Interviewer: The surface this antibody Fv covers belongs to thioredoxin from a Candidatus Melainabacteria bacterium, whose sequence is MYNIFMITKLDEKNFDEYTKSGLKVVEFFAEWCGYCKMQKPILEEMEKVNIGQIDAEKSPSIARKFNINGFPTMIIMKNGSEVDRLVGFHSKYDIMSVVMKYLK

The binder starts as VH: QVQLVQSGAEVKKPGASVKVSCKASGYTFTNSISHWVRQAPGQGLEWMGWIDFFFDLTNYAQKFQGRVTMTRDTSISTAYMELSRLRSDDTAVYYCARDLPNERPTYYRAANYWGQGTLVTVSS VL: DIQMTQSPSSLSASVGDRVTITCRASQSVVNFLNWYQQKPGKAPKLLIYAASKLQSGVPSRFSGSGSGTDFTLTISSLQPEDFATYYCQQTFFKPPTFGQGTKVEIK

What does that surface look like?

Designer: It spans loops and helices, with aromatic Trp32, Tyr35 and Phe71 and charged Lys37, Glu57 and Arg64. Numbering runs sequentially along each chain, not by an antibody convention. Every structure and binding effect here is computed rather than measured.

Interviewer: Does heavy-chain Thr106Val with light-chain Thr91Ser make the binder stickier?

Designer: Yes, it is predicted to be stickier, and becomes the incumbent. In CDR-H3, threonine only grazes target Gly70 and Phe71, whereas valine rests against Gly70 and Val87, plausibly suiting a nonpolar patch. Position 91 skims target Trp32 either way.

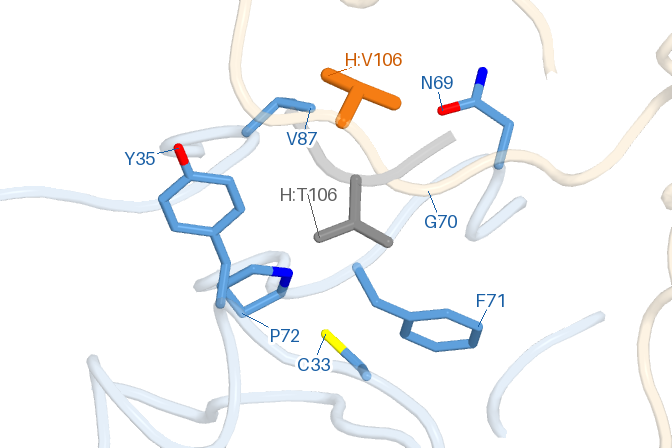
Heavy-chain Thr106Val near target Gly70, Phe71 and Val87, with the old side chain gray, the new orange and target residues blue. Each close-up shows one of several predicted models, with close polar atoms joined by dashes; some don't hold up in repeat predictions, and the text doesn't count them.

Interviewer: Summarise the consequence of heavy-chain Tyr107Met with light-chain Phe32Tyr.

Designer: Greatly reduced predicted binding, with no reliable pose. The original rings, in CDR-H3 and CDR-L1, both meet target Phe71, and Tyr107 hydrogen-bonds to it backbone to backbone. Either substitution could be responsible.

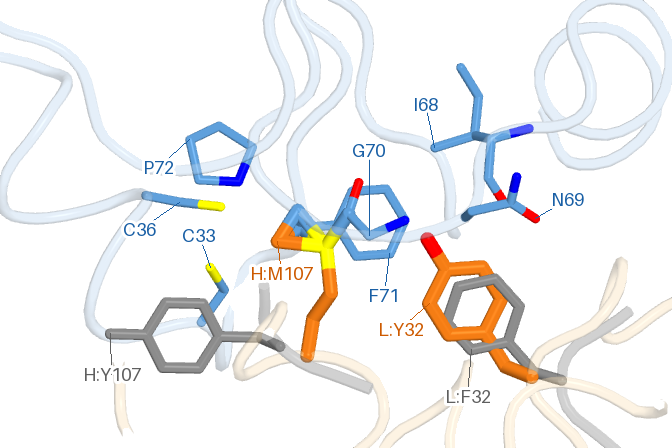
Heavy-chain Tyr107Met and light-chain Phe32Tyr near target Cys33 and Phe71.

Interviewer: Does heavy-chain Phe54Trp/Tyr107Val with light-chain Ser28Asn hold on more tightly?

Designer: Seemingly not; its predicted grip stays similar, so the incumbent stands. Trp54 loses a faint contact with target Met38, while Asn28 gains a hydrogen bond to target Pro60's backbone. Val107 touches less than tyrosine but keeps the backbone bond, suggesting the ring is dispensable.

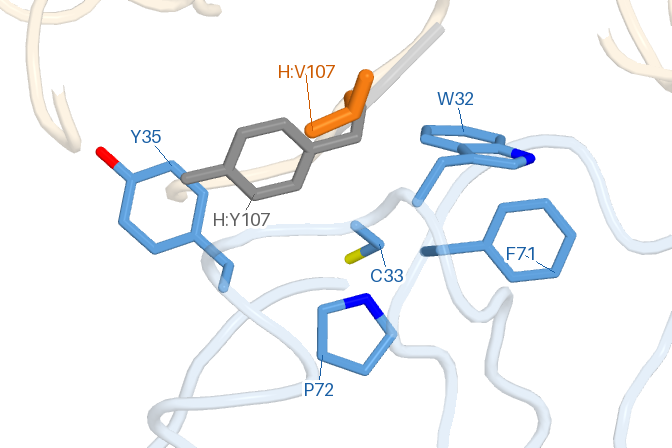
Heavy-chain Tyr107Val near target Trp32 and Phe71.

Interviewer: Suppose someone swaps in heavy-chain Arg109Met with light-chain Ser28Met/Val30Phe. An upgrade?

Designer: No, a large predicted downgrade. Met109 still meets target Trp32, Met28 meets Arg64, and Phe30 adds Pro60. But light-chain Phe92 loses target Pro60 and Ala63, and heavy-chain Trp50 loses Trp32. The bulkier Phe30 may displace its neighbours.

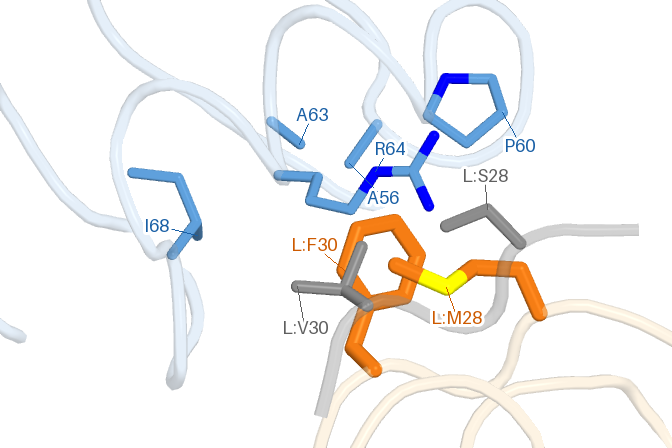
Light-chain Ser28Met/Val30Phe near target Pro60, Ala63 and Arg64.

Interviewer: Does heavy-chain Leu57Glu/Tyr107Glu with light-chain Phe92Leu make it stickier?

Designer: Yes, stickier in the prediction, and all three carry forward. In CDR-H2, Glu57 turns simple contact with target Lys37 into a salt bridge. Glu107 keeps the Phe71 backbone bond and adds a hydrogen bond to target Gly34's backbone. Leu92 trades target Pro60 and Ala63 for Phe71. Charge pairing plausibly helps, though no substitution is isolated.

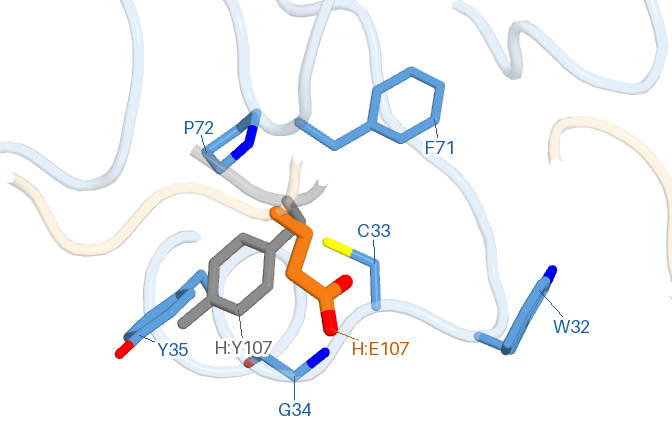
Heavy-chain Tyr107Glu near target Cys33, Gly34 and Phe71.

Interviewer: What is the consequence of heavy-chain Pro101Gln/Tyr108Gly?

Designer: Reduced predicted binding. Gln101 sits closer against target Tyr35, but Gly108 gives up light contacts around target Asn69, and heavy-chain Pro105 loses Tyr35 and its backbone bond to Phe89. Removing proline and adding glycine may loosen CDR-H3.

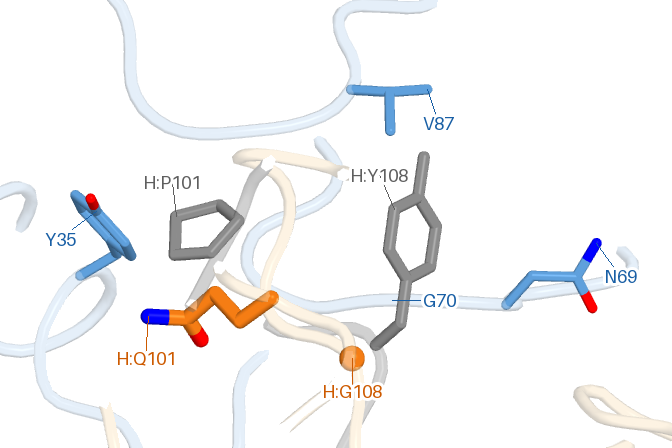
Heavy-chain Pro101Gln/Tyr108Gly near target Tyr35, Asn69 and Gly70.

Interviewer: Does heavy-chain Phe29Ser/Glu107Met/Tyr108Thr grip more tightly?

Designer: Seemingly not; its modelled grip loosens. Met107 keeps the backbone bond to target Phe71, but its nonpolar side chain cannot replace glutamate's bond to Gly34. Thr108 only brushes the target. Position 29 makes no lasting contact either way, though its phenylalanine may support CDR-H1.

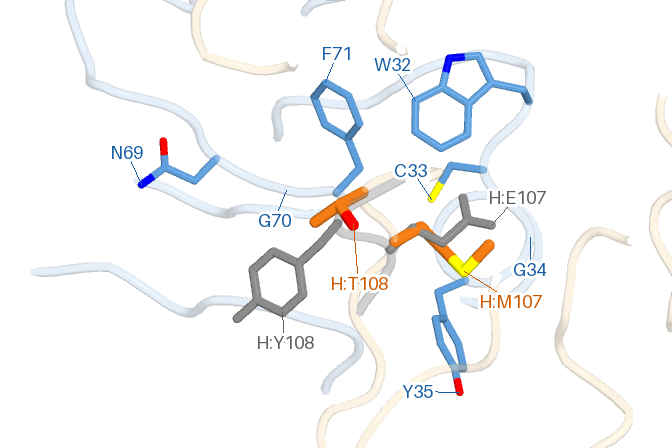
Heavy-chain Glu107Met/Tyr108Thr near target Gly34, Asn69 and Phe71.

Interviewer: Would heavy-chain Pro105Tyr with light-chain Phe32Tyr be an upgrade?

Designer: No, a large predicted downgrade. Tyr105 retains proline's contacts. The light-chain tyrosine hydrogen-bonds to target Phe71's backbone but leaves Ile68 and Asn69, and neighbouring Asn31 loses its bond to Ile68. Both variants containing Phe32Tyr fare very poorly, so I suspect the added hydroxyl fits badly.

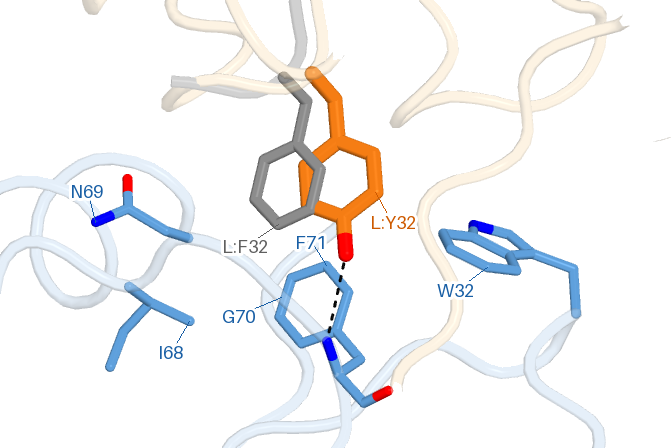
Light-chain Phe32Tyr near target Ile68, Asn69 and Phe71.

Interviewer: Is heavy-chain Trp50Tyr with light-chain Phe93Ser stickier?

Designer: No, about equally sticky by prediction, and the incumbent stays. Tyr50 still lies against target Trp32, and Ser93 against target Glu57. Both sites apparently tolerate something smaller.

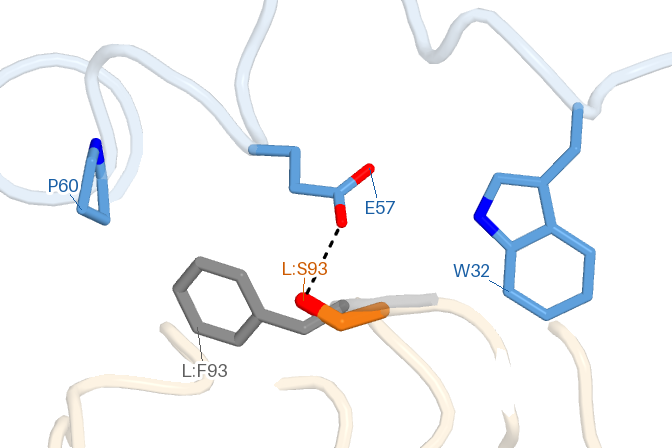
Light-chain Phe93Ser near target Glu57 and Pro60.

Interviewer: Summarise the effect of heavy-chain Pro101Lys with light-chain Pro96Tyr.

Designer: Reduced binding is expected. Lys101 leans on target Tyr35 and Tyr96 keeps proline's contact with Trp32, but heavy-chain Trp50 loses Trp32 and Arg109 loses its hydrogen bond there. The prolines may shape the loops around that tryptophan.

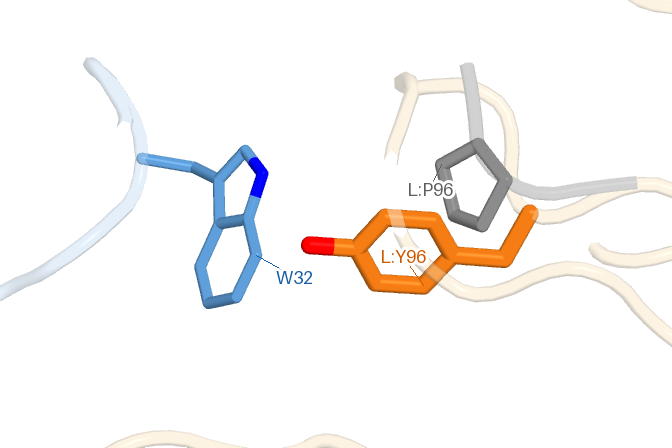
Light-chain Pro96Tyr beside target Trp32.

Interviewer: Does heavy-chain Arg104Gly with light-chain Lys94Ser hold on more tightly?

Designer: Seemingly yes; the predicted grip tightens, making this the incumbent. Gly104 forfeits arginine's hydrogen bonds to target Val87 and His90. Ser94 leaves target Trp32 but keeps its backbone bond to Glu57. Heavy-chain Phe55 gains target Lys37 and Val106 regains Val87, but the contacts do not clearly explain the improvement.

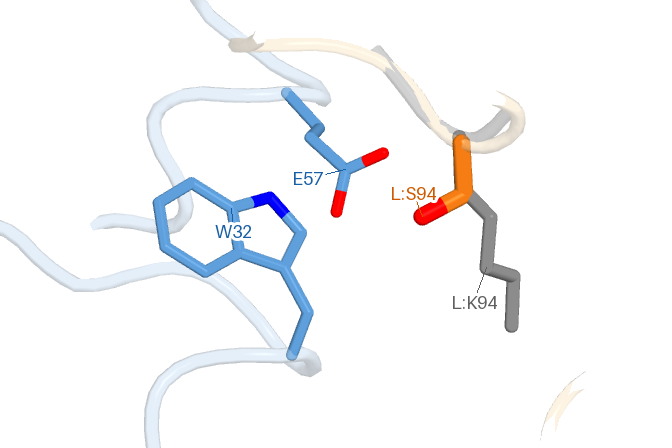
Light-chain Lys94Ser near target Trp32 and Glu57.

Interviewer: Suppose we swap in light-chain Asn31Tyr/Ser91His. An upgrade?

Designer: No, a large predicted downgrade, with the pose left uncertain. Asn31's small amide hydrogen-bonds to target Asn67 and Ile68's backbone, which tyrosine probably cannot reproduce. Histidine also adds bulk where serine skims target Trp32.

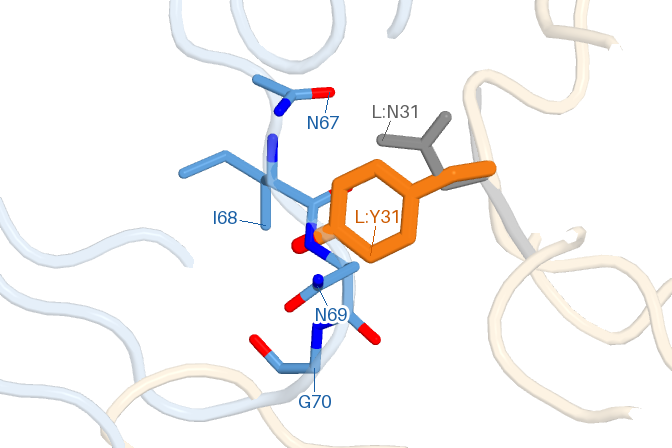
Light-chain Asn31Tyr, laid onto the earlier design's pose, near target Asn67, Ile68 and Asn69.

Interviewer: Does heavy-chain Asp52Gly/Tyr108Trp make it stickier?

Designer: No, it is predicted to be far less sticky. Glycine removes Asp52's salt bridge to target Lys37, and heavy-chain Phe55 loses that lysine too. Trp108 meets target Asn69 and Gly70 just as tyrosine does, so the missing charge is the likelier cause.

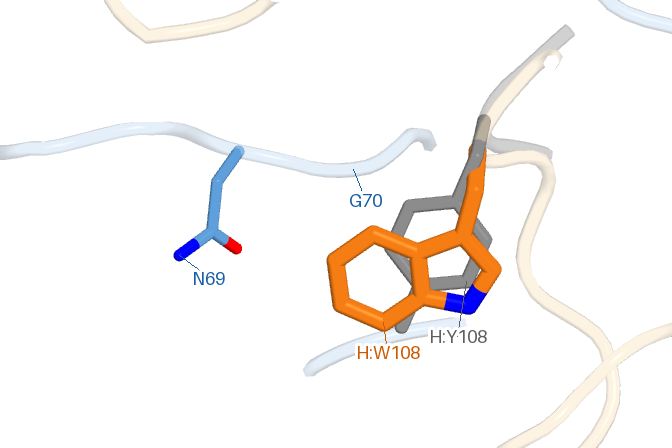
Heavy-chain Tyr108Trp near target Asn69 and Gly70.

Interviewer: What follows from heavy-chain Phe55Leu with light-chain Leu92Phe?

Designer: Reduced binding in the prediction. Phe55 covers target Gly34 and Lys37, while leucine finds no stable contact. Restored Phe92 keeps leucine's contacts and adds target Pro60, so I lean toward the lost ring at 55 as the explanation.

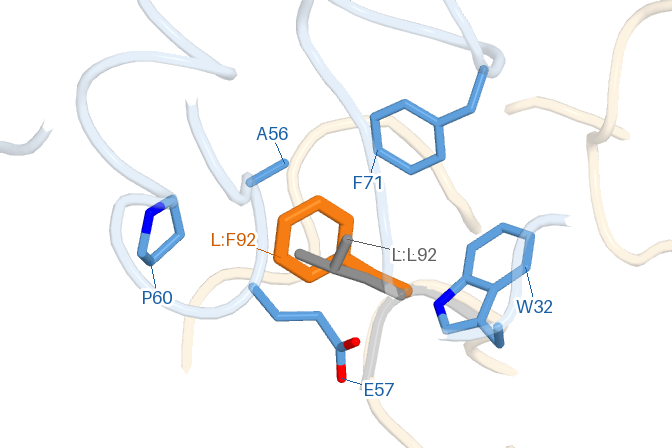
Light-chain Leu92Phe near target Ala56, Pro60 and Phe71.

Interviewer: Does heavy-chain Pro105Ile/Arg109Val hold on more tightly?

Designer: Seemingly not; its predicted grip loosens greatly, and no dependable pose emerges. Pro105 normally sits against target Tyr35 and Phe89, and Arg109 against Trp32. Branched replacements may disturb the loop's shape or shorten its reach.

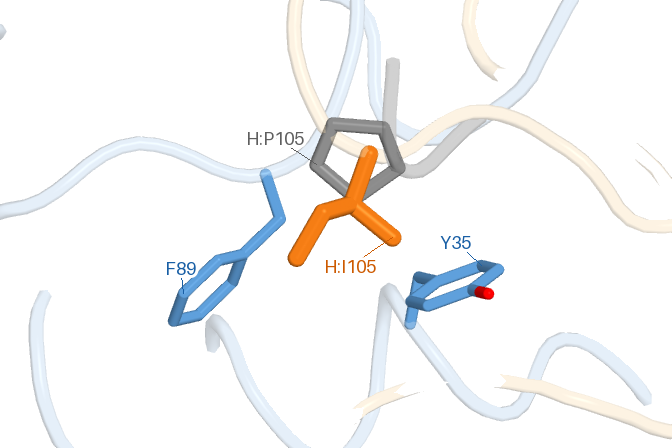
Heavy-chain Pro105Ile near target Tyr35 and Phe89.

Interviewer: Would heavy-chain Ile33Thr with light-chain Val30Ala be an upgrade?

Designer: No, a predicted downgrade. Thr33 loses a slight contact with target Trp32. Ala30 keeps target Arg64 but drops Pro60 and Ala63, and light-chain Asn31 loses its Ile68 bond. Given the Phe30 variant, valine may be about the size this spot accommodates.

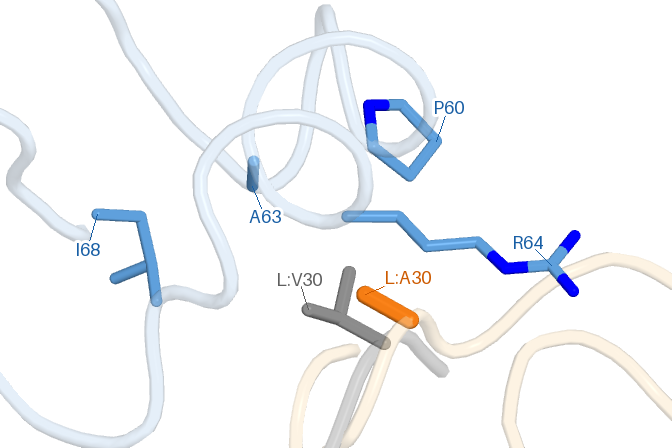
Light-chain Val30Ala near target Pro60, Ala63 and Arg64.

Interviewer: Is heavy-chain Phe55Met with light-chain Asn31Asp stickier?

Designer: No, far less sticky by prediction, and the model cannot place it confidently. Methionine removes the flat ring over target Gly34 and Lys37. Aspartate resembles asparagine in shape but lacks its hydrogen-bond donor, which target Ile68's backbone probably needs.

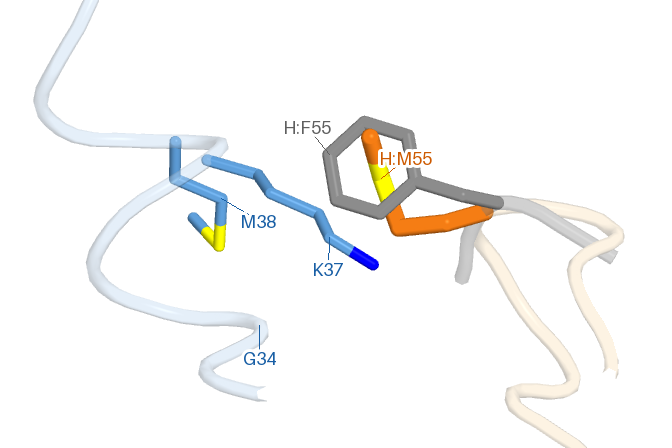
Heavy-chain Phe55Met, laid onto the earlier design's pose, near target Gly34, Lys37 and Met38.

Interviewer: Which design comes out best?

Designer: The incumbent, with heavy-chain Leu57Glu/Arg104Gly/Thr106Val/Tyr107Glu and light-chain Thr91Ser/Phe92Leu/Lys94Ser. It is predicted to bind far better than the start, with a confidently modelled interface. Its sequence is VH: QVQLVQSGAEVKKPGASVKVSCKASGYTFTNSISHWVRQAPGQGLEWMGWIDFFFDETNYAQKFQGRVTMTRDTSISTAYMELSRLRSDDTAVYYCARDLPNEGPVEYRAANYWGQGTLVTVSS VL: DIQMTQSPSSLSASVGDRVTITCRASQSVVNFLNWYQQKPGKAPKLLIYAASKLQSGVPSRFSGSGSGTDFTLTISSLQPEDFATYYCQQSLFSPPTFGQGTKVEIK

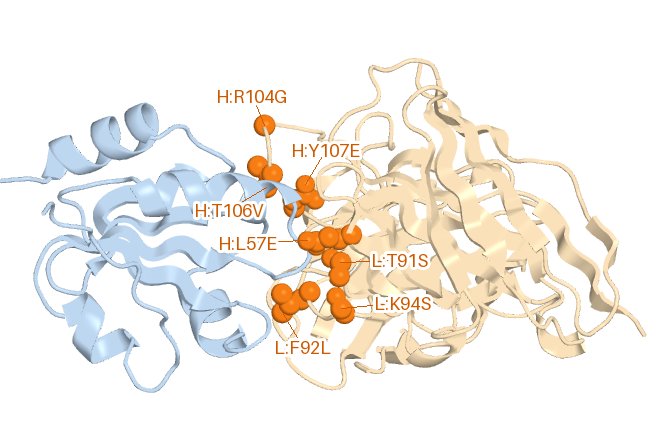
The whole final complex, target pale blue and binder pale orange, with side chains that differ from the start as orange spheres.

Interviewer: What does this target want from a binder?

Designer: Substitutions come in groups, so preferences at single positions are inferences. In the heavy chain, the predictions favor acidic Asp52 and Glu57 at target Lys37, with aromatic Phe55 alongside. They favor Pro105 and Glu107 making backbone bonds to target Phe89 and Phe71, nonpolar Val106 by Val87, Tyr108 over Asn69, and long Arg109 and an aromatic at 50 against Trp32.

In the light chain, they favor modest Val30 against the target's Pro60 to Arg64 helix, Asn31's amide and Phe32's plain ring along its Asn67 to Phe71 loop, and hydrophobic Leu92 by Ala56. Small residues suffice at light-chain 93 and 94 and heavy-chain 104.

They argue against removing the acid at heavy-chain 52 or the ring at 55, replacing the heavy-chain prolines at 101 and 105, and changing size or polarity at light-chain 30 to 32, even when the replacement adds a contact.